# Side-chain choices in a nanobody against an AraC-family regulator

The target was an AraC-family transcriptional regulator from Burkholderiaceae.

Target sequence: MNQTNLIDALAYIEANFDKTVSLAQLATLSALSVSRFATVFRQQVGLSPYRYICELRVRRAQTLLLAGVPGSVVASEVGFFDQSHLARHFKRFCGMTPSAFVERARDKARSAERDAGLRKRFVQTGPRLFAFDDAHVA

Starting nanobody, numbered sequentially along the chain: EVQLVESGGGLVQPGGSLRLSCAASGFYFPAYAMSWVRQAPGKGLEWIGRIQFSGNTDYNPSLKSLVTISRDNSKNTLYLQMNSLRAEDTATYYCARVALQEDGMDYWGQGTTVTVSS

Predicted complex (target, then binder):
């Protein structure tokens, strides 16, 4: 057995991250105990299941915010309890508040790349400036 | 080591179609959303779109009708289908892995060049 298959758990997360997702449900889909599922998921994916779900919520929130959806509506649409809950996770992920994110997207941050040498550095560092280029309306 | 290798670029006539591929290795591909980004000569980076595990896509609204992103999780491969190509679609096309712990893209390929010229 080379690698545990997380395909069903990942599919369930993507379809349901905007709702309550229990670790027990994900473990059952993977035919693992809860504790083994959490371990395998973190080992293969690099994040806990909860952190992974929160990232999906924040990324969807970015899209909705840029489409002009009010932050209070965005929070419930992506599965956060309220606007404060959204803002806390959004800032952890993006390094800025949702409103600052929208403002910076309007300013259309210039490409972080000046030449091939600078592009290599951005790939290795993963600069936050690419978030504005990634956040267009779906 | 994370590697992304684009292929399928080349010279194509206006109105033509082209499918680009991105072979991924060194990470658990199904867990990651993936993006395509392009850069025309002398221009900045232009985000094309993003695709999740399930095939759900988000596109740059200005390109939405021109491109289709797909993935084959069993082959660790990302695809970009482009149709009705125009001279302004001449660019270097990059695949990128969407970062999990921060906003943005953390690994990029070297790119494949598409030239649309008669």
């Amino acid at each position: 057995m080379n690698q545990t298959n997380l395909i069903d758990a990942l599919a369930y997360i993507e379809a349901n991250f905007d709702k309550t997702v229990s670790l027990a449900q994900l473990a059952t889909l993977s035919a693992l105990s809860v504790s083994r599922f959490a371990t395998v998921f973190r080992q293969q994916v690099g994040l806990s299941p909860y952190r992974y779900i929160c990232e999906l919520r924040v990324r969807r929130a970015q899209t909705l915010l840029l489409a002009g959806v009010p932050g209070s509506v965005v929070a419930s649409e992506v599965g956060f309890f309220d606007q404060s809950h959204l803002a806390r996770h959004f800032k952890r992920f993006c390094g800025m508040t949702p409103s600052a994110f929208v403002e910076r997207a309007r300013d259309k941050a210039r490409s972080a790349e000046r030449d091939a040498g600078l592009r290599k550095r951005f790939v290795q560092t993963g600069p936050r400036l690419f978030a504005f280029d990634d956040a267009h309306v779906a | 080591e994370v590697q992304l290798v684009e292929s399928g670029g080349g010279l194509v006539q206006p109105g033509g179609s082209l499918r680009l591929s991105c072979a991924a290795s060194g990470f658990y591909f199904p867990a990651y959303a993936m993006s395509w980004v392009r850069q025309a000569p002398g221009k900045g980076l232009e985000w094309i779109g993003r695709i999740q595990f399930s095939g759900n896509t988000d596109y740059n609204p200005s390109l939405k009708s021109l491109v289709t992103i797909s993935r084959d999780n069993s082959k660790n491969t990302l695809y970009l289908q482009m149709n009705s190509l125009r001279a302004e679609d001449t660019a270097t096309y990059y695949c990128a892995r969407v970062a999990l712990q921060e906003d943005g893209m953390d690994y990029w390929g070297q790119g494949t060049t598409v030239t649309v010229s008669s």

Nothing here was measured: all structures and effects on binding are a model's predictions.

## CDR2 and CDR3 against the target's helices

The first variant, Ser54Lys in CDR2, scored far below the starting design, which remained the reference (the best design so far). The binder's Ser54 had rested against the target's Glu14, hydrogen-bonding to it through both backbone and side chain. With lysine, no reliable binding arrangement emerged. A positive charge might seem a natural partner for glutamate, but the longer side chain may not have fitted.

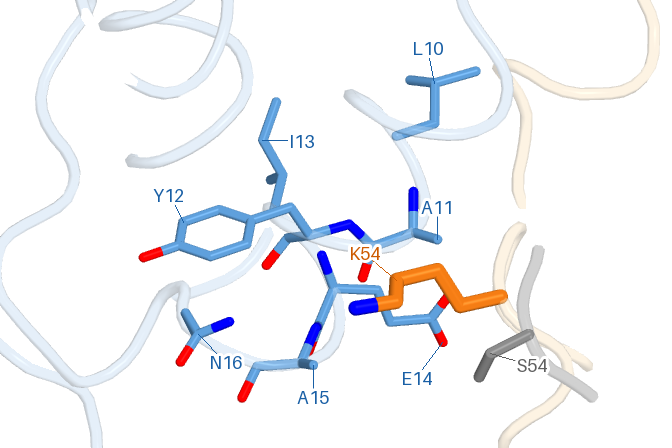
Ser54Lys overlaid on the reference pose near the target's Glu14, with the old side chain in gray, the new one in orange and target residues in blue. In every panel, a dashed line is a polar contact in that particular model; the description keeps to bonds found in a majority of the models.

Val98Tyr with Ala99Trp, both in CDR3, was predicted to be strongly deleterious and was dropped. The valine had touched the target's Arg59, and the alanine's backbone had hydrogen-bonded to it. The variant could not be placed with confidence, perhaps because two aromatic rings crowded a loop lying so close to the helix.

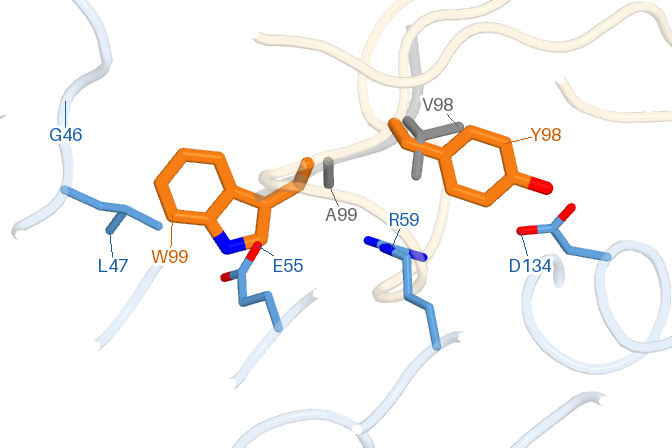
Val98Tyr and Ala99Trp overlaid on the reference pose, beside the target's Leu47, Glu55 and Arg59.

A variant combining Tyr32Phe in CDR1 with Gln101Gly and Glu102Arg in CDR3 outperformed the reference in silico and replaced it. Binder residue 32 only grazed the target's Val45, with or without its hydroxyl. Glycine gave up the glutamine's packing on the target's Leu47, but the backbone at 101 and 102 kept its hydrogen bonds to the target's Glu55 and Arg59, respectively. The binder also shifted, losing some packing at its Tyr28, Ser54 and Val98. These contacts did not explain the gain, and no single change could be credited.

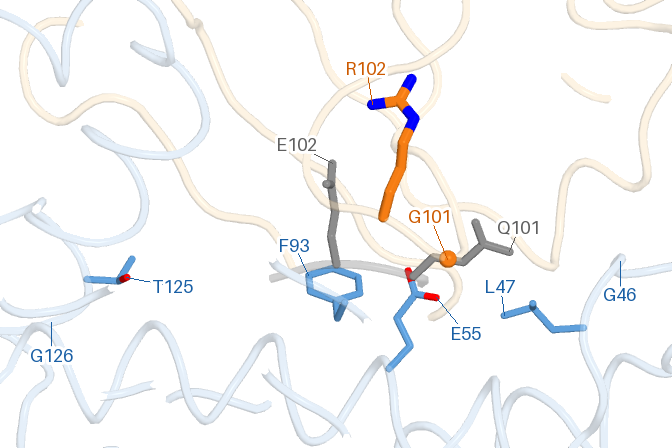
Gln101Gly and Glu102Arg, shown with the target's Leu47, Glu55 and Phe93.

## CDR1 and the middle of CDR3

Pairing Tyr28Leu in CDR1 with Val98Asp in CDR3 was expected to reduce affinity sharply, and neither was kept. The tyrosine had lain against the target's Leu6 and Gln44 and hydrogen-bonded to the Leu6 backbone, while the valine now only brushed the target's Arg59. The modelled complex became uncertain. Losing the broad ring, putting a charge at a hydrophobic position, or both could have been responsible.

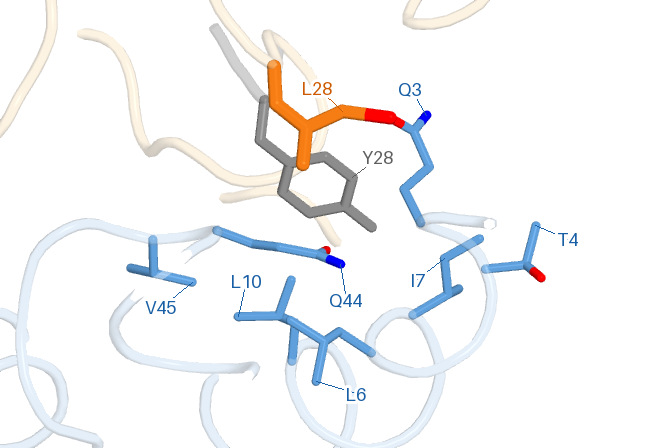
Tyr28Leu among the target's Gln3, Leu6, Leu10 and Gln44.

Arg102Ser alone, in CDR3, scored far below the reference, so arginine stayed. Its contact had been a backbone hydrogen bond to the target's Arg59, which serine could in principle also make. Yet the variant had no dependable pose, a result that this contact left unexplained.

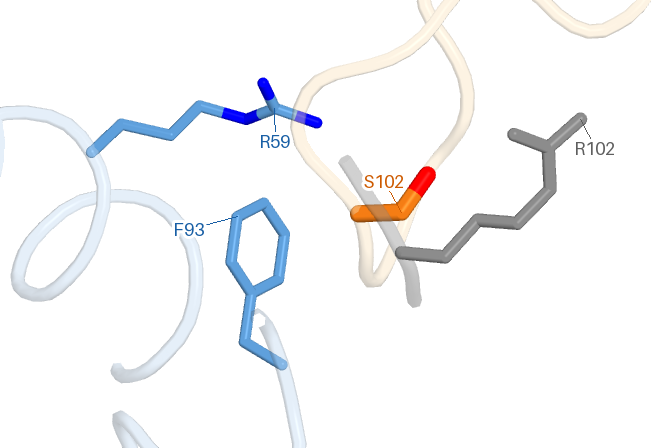
Arg102Ser overlaid on the reference pose, near the target's Arg59 and Phe93.

Next door, Gly101Phe underperformed in silico and was set aside. In a shifted pose, the new ring packed against the target's Leu47 and the binder's Tyr28 regained the target's Leu10, but the backbone hydrogen bond to the target's Glu55 disappeared. Both glutamine and glycine had supported that bond, suggesting that it mattered more than added hydrophobic contact.

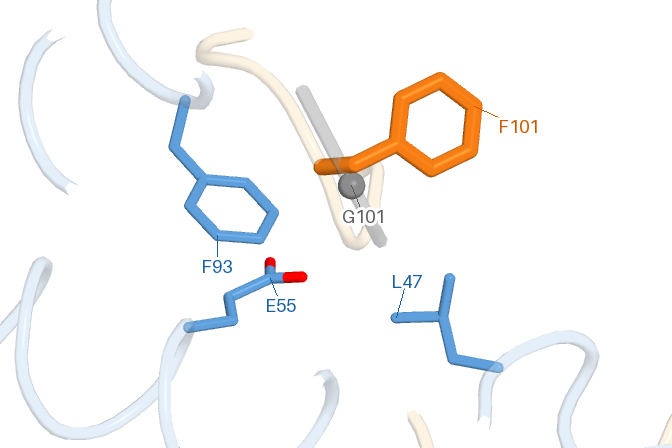
Gly101Phe near the target's Leu47, Glu55 and Phe93, with the reference laid onto the variant's pose.

## Around the target's Glu14 and Phe93

Ser54Leu in CDR2 together with Asp103Lys in CDR3 was predicted to be highly damaging, leaving the reference unchanged. The serine had hydrogen-bonded to the target's Glu14, while the aspartate had bonded to the target's Gln62 and leaned on its Phe93. No convincing complex was found. Leucine lacks a hydroxyl and lysine reverses the aspartate's charge, so either could have upset a polar contact.

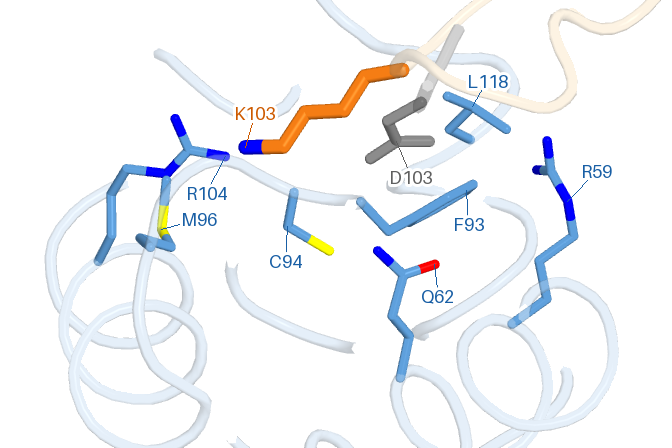
Asp103Lys overlaid on the reference pose, with the target's Arg59, Gln62 and Phe93.

Gln52Arg and Tyr59Ser, both in CDR2, together scored above the reference and were carried forward. Where glutamine had scarcely reached the target's Glu14, the longer, positively charged arginine packed against it and formed a salt bridge. Binder residue 59 made no lasting contact in either form. As the pose adjusted, the binder's Tyr28 picked up the target's Leu10, and its Ser54 traded a backbone hydrogen bond for packing on Glu14. The salt bridge was a plausible source of the gain, although it was never tested alone.

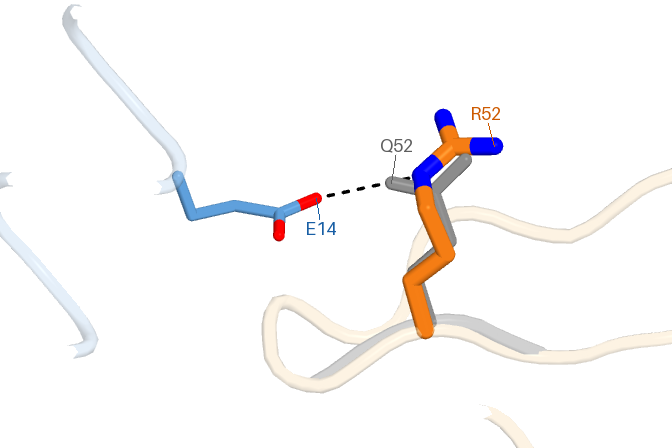
Gln52Arg beside the target's Glu14, with the reference laid onto the variant's pose.

Phe32Leu in CDR1, joined by Phe53Met and Ser54Leu in CDR2, underperformed badly in silico and was discarded. The binder's Phe53 had covered a hydrophobic helix face formed by the target's Ile7, Leu10 and Ala11. Beside it, Ser54 had bonded to the target's Glu14, while Phe32 hardly met the target. The variant's placement was unreliable. Flexible methionine may have been a poor substitute for a flat ring, or leucine too bulky at 54.

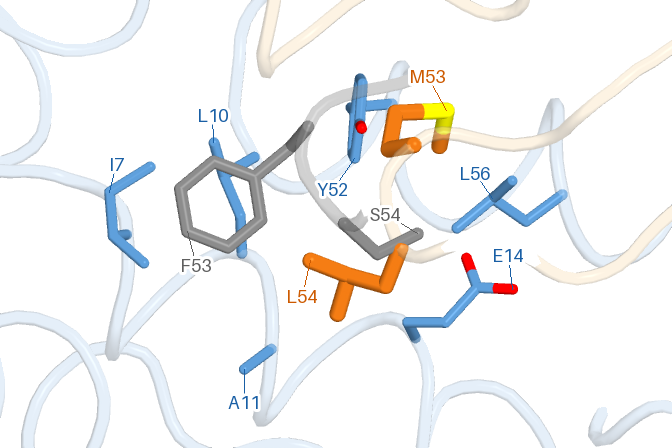
Phe53Met and Ser54Leu, shown with the target's Ile7, Leu10, Ala11 and Glu14.

## Across the three binding loops

The combination of Tyr28Thr in CDR1 with Arg102Ser and Asp103Ser in CDR3 was predicted to be severely deleterious and was not adopted. In the reference, the tyrosine spanned the target's Gln3, Leu6, Leu10 and Gln44, and the CDR3 pair engaged its Arg59, Gln62 and Phe93. No trustworthy pose remained, possibly because shorter side chains weakened both patches at once.

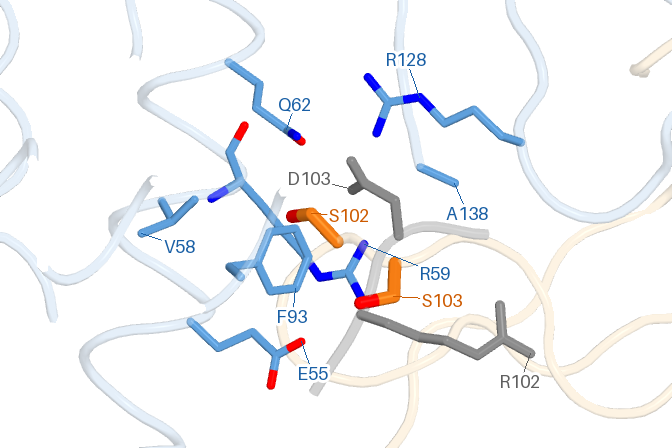
Arg102Ser and Asp103Ser overlaid on the reference pose, near the target's Arg59, Gln62 and Phe93.

Tyr28Thr and Arg102Ser, this time with Ser59Tyr in CDR2, also scored far below the reference and were dropped. Keeping the binder's Asp103 was not enough to give a well-defined complex. Its Ser59 had no stable contact to lose, so suspicion fell on the missing ring at 28 and on Arg102Ser, already unfavorable alone.

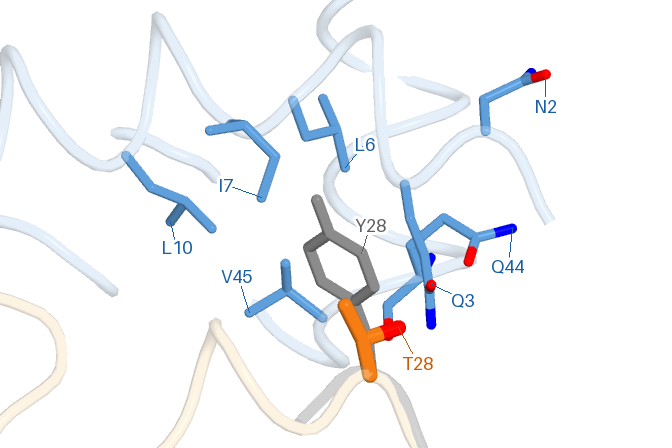
Tyr28Thr overlaid on the reference pose, among the target's Gln3, Leu6, Leu10 and Gln44.

Gly55Thr, in CDR2, was predicted to be beneficial, and this variant became the reference. Neither residue touched the target consistently. The binder moved, bringing its framework Trp108 onto the target's Phe132, while its Phe53 left the target's Ile7 and its Ser54 let go of the target's Glu14. Threonine restricts the backbone more than glycine and may have reshaped the loop, but no direct contact accounted for the gain.

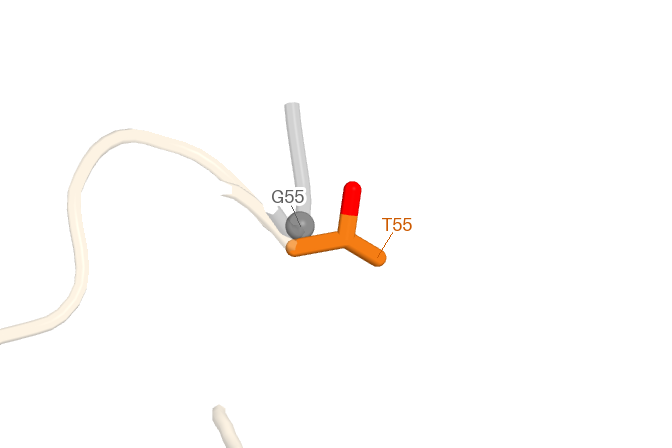
Gly55Thr, with no target residue close enough to be drawn.

Changing all three loops, with Phe32Arg, Arg50His and Asp103Ser, was expected to reduce affinity greatly, so the reference stood. Histidine relieved a like-charge approach to the target's Arg59, but neither it nor the binder's new Arg32 held a steady contact. Serine lost the aspartate's hydrogen bond to the target's Gln62 and most of its contact with Phe93. In the altered pose, the binder's Trp47 gained the target's His136, while its Trp108 and Tyr28 lost the target's Phe132 and Gln3, respectively. The losses apparently outweighed any relief of repulsion.

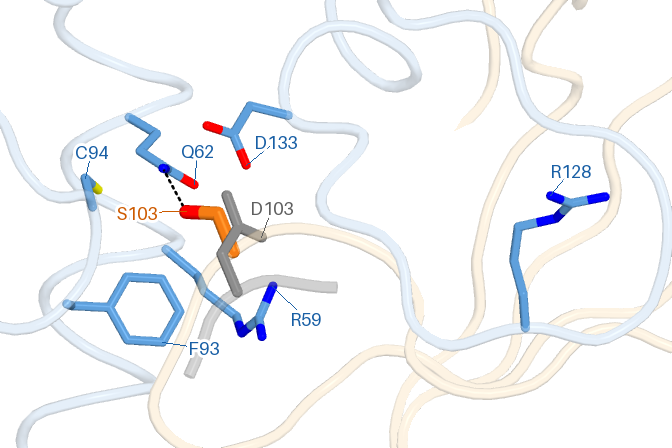
Asp103Ser, shown with the target's Arg59, Gln62 and Phe93.

A variant carrying Tyr28Ile, Ser59Tyr and Val98Asp, one in each loop, underperformed by a wide margin in silico and was not kept. Of the residues replaced, only Tyr28 had packed substantially, against the target's Gln3, Leu6, Leu10 and Gln44. The variant found no clear placement. Branched isoleucine may not have spanned that surface, though the aspartate at 98 was again another suspect.

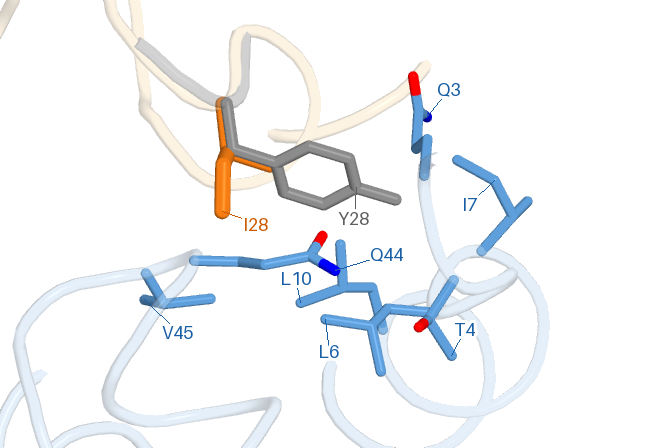
Tyr28Ile overlaid on the reference pose, beside the target's Gln3, Leu6, Leu10 and Gln44.

Tyr28Phe in CDR1, with Arg102Ser and Asp103Ser in CDR3, scored below the reference and was left behind. In a shifted pose, phenylalanine kept the tyrosine's packing partners and added the target's Ile7 and Val45. The serines, however, only skimmed the surface. Gone were the hydrogen bonds to the target's Arg59 and Gln62, and a salt bridge that the binder's Arg102 had by then formed with the target's Asp134. The drop was milder than with threonine at 28, hinting that a ring helped, although the references differed.

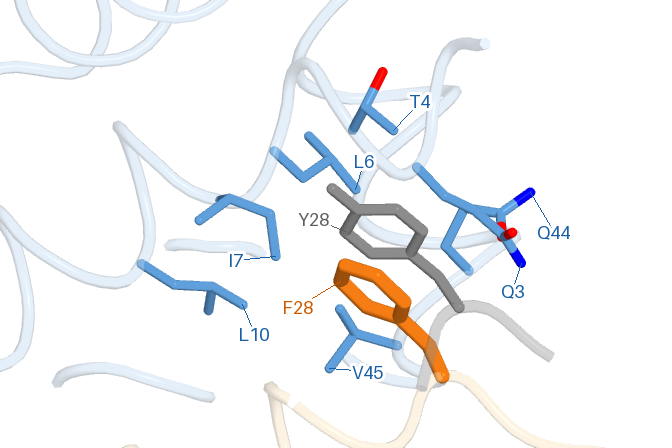
Tyr28Phe among the target's Leu6, Ile7, Leu10, Gln44 and Val45.

## The whole interface

The best design was the Gly55Thr variant, which also carried Tyr32Phe, Gln52Arg, Tyr59Ser, Gln101Gly and Glu102Arg. It scored far above the start, with a confidently predicted interface.

Its sequence: EVQLVESGGGLVQPGGSLRLSCAASGFYFPAFAMSWVRQAPGKGLEWIGRIRFSTNTDSNPSLKSLVTISRDNSKNTLYLQMNSLRAEDTATYYCARVALGRDGMDYWGQGTTVTVSS

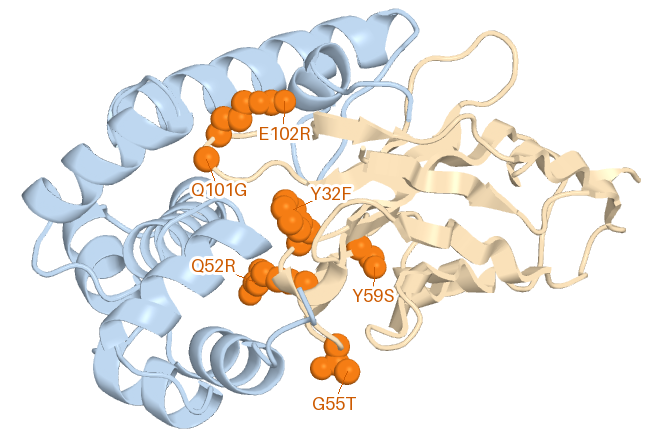
The final complex, with the target in pale blue, the binder in pale orange and side chains that differ from the start as orange spheres.

The predictions favored aromatic rings at binder positions 28 and 53, over the hydrophobic surface around the target's Leu10, and an arginine at 52 to reach its Glu14. Threonine was preferred to glycine at 55, apparently for indirect reasons.

In CDR3, they favored small residues at 99 and 101, with backbone hydrogen bonds to the target's Arg59 and Glu55. Arginine at 102 paired with the target's Asp134, and aspartate at 103 met its Gln62 and Phe93. The binder's Leu100 packed on the target's Leu47 and Tyr52, and its Asp106, Tyr107 and Trp108 held the target's C-terminal stretch, though these were never varied.

The clearest things to avoid were lysine at 54, phenylalanine at 101 and serine at 102, each predicted to be deleterious alone. Combined changes also argued, less directly, against losing the ring at 28 or 53, putting bulk or charge into the 98–99 stretch, and replacing the aspartate at 103.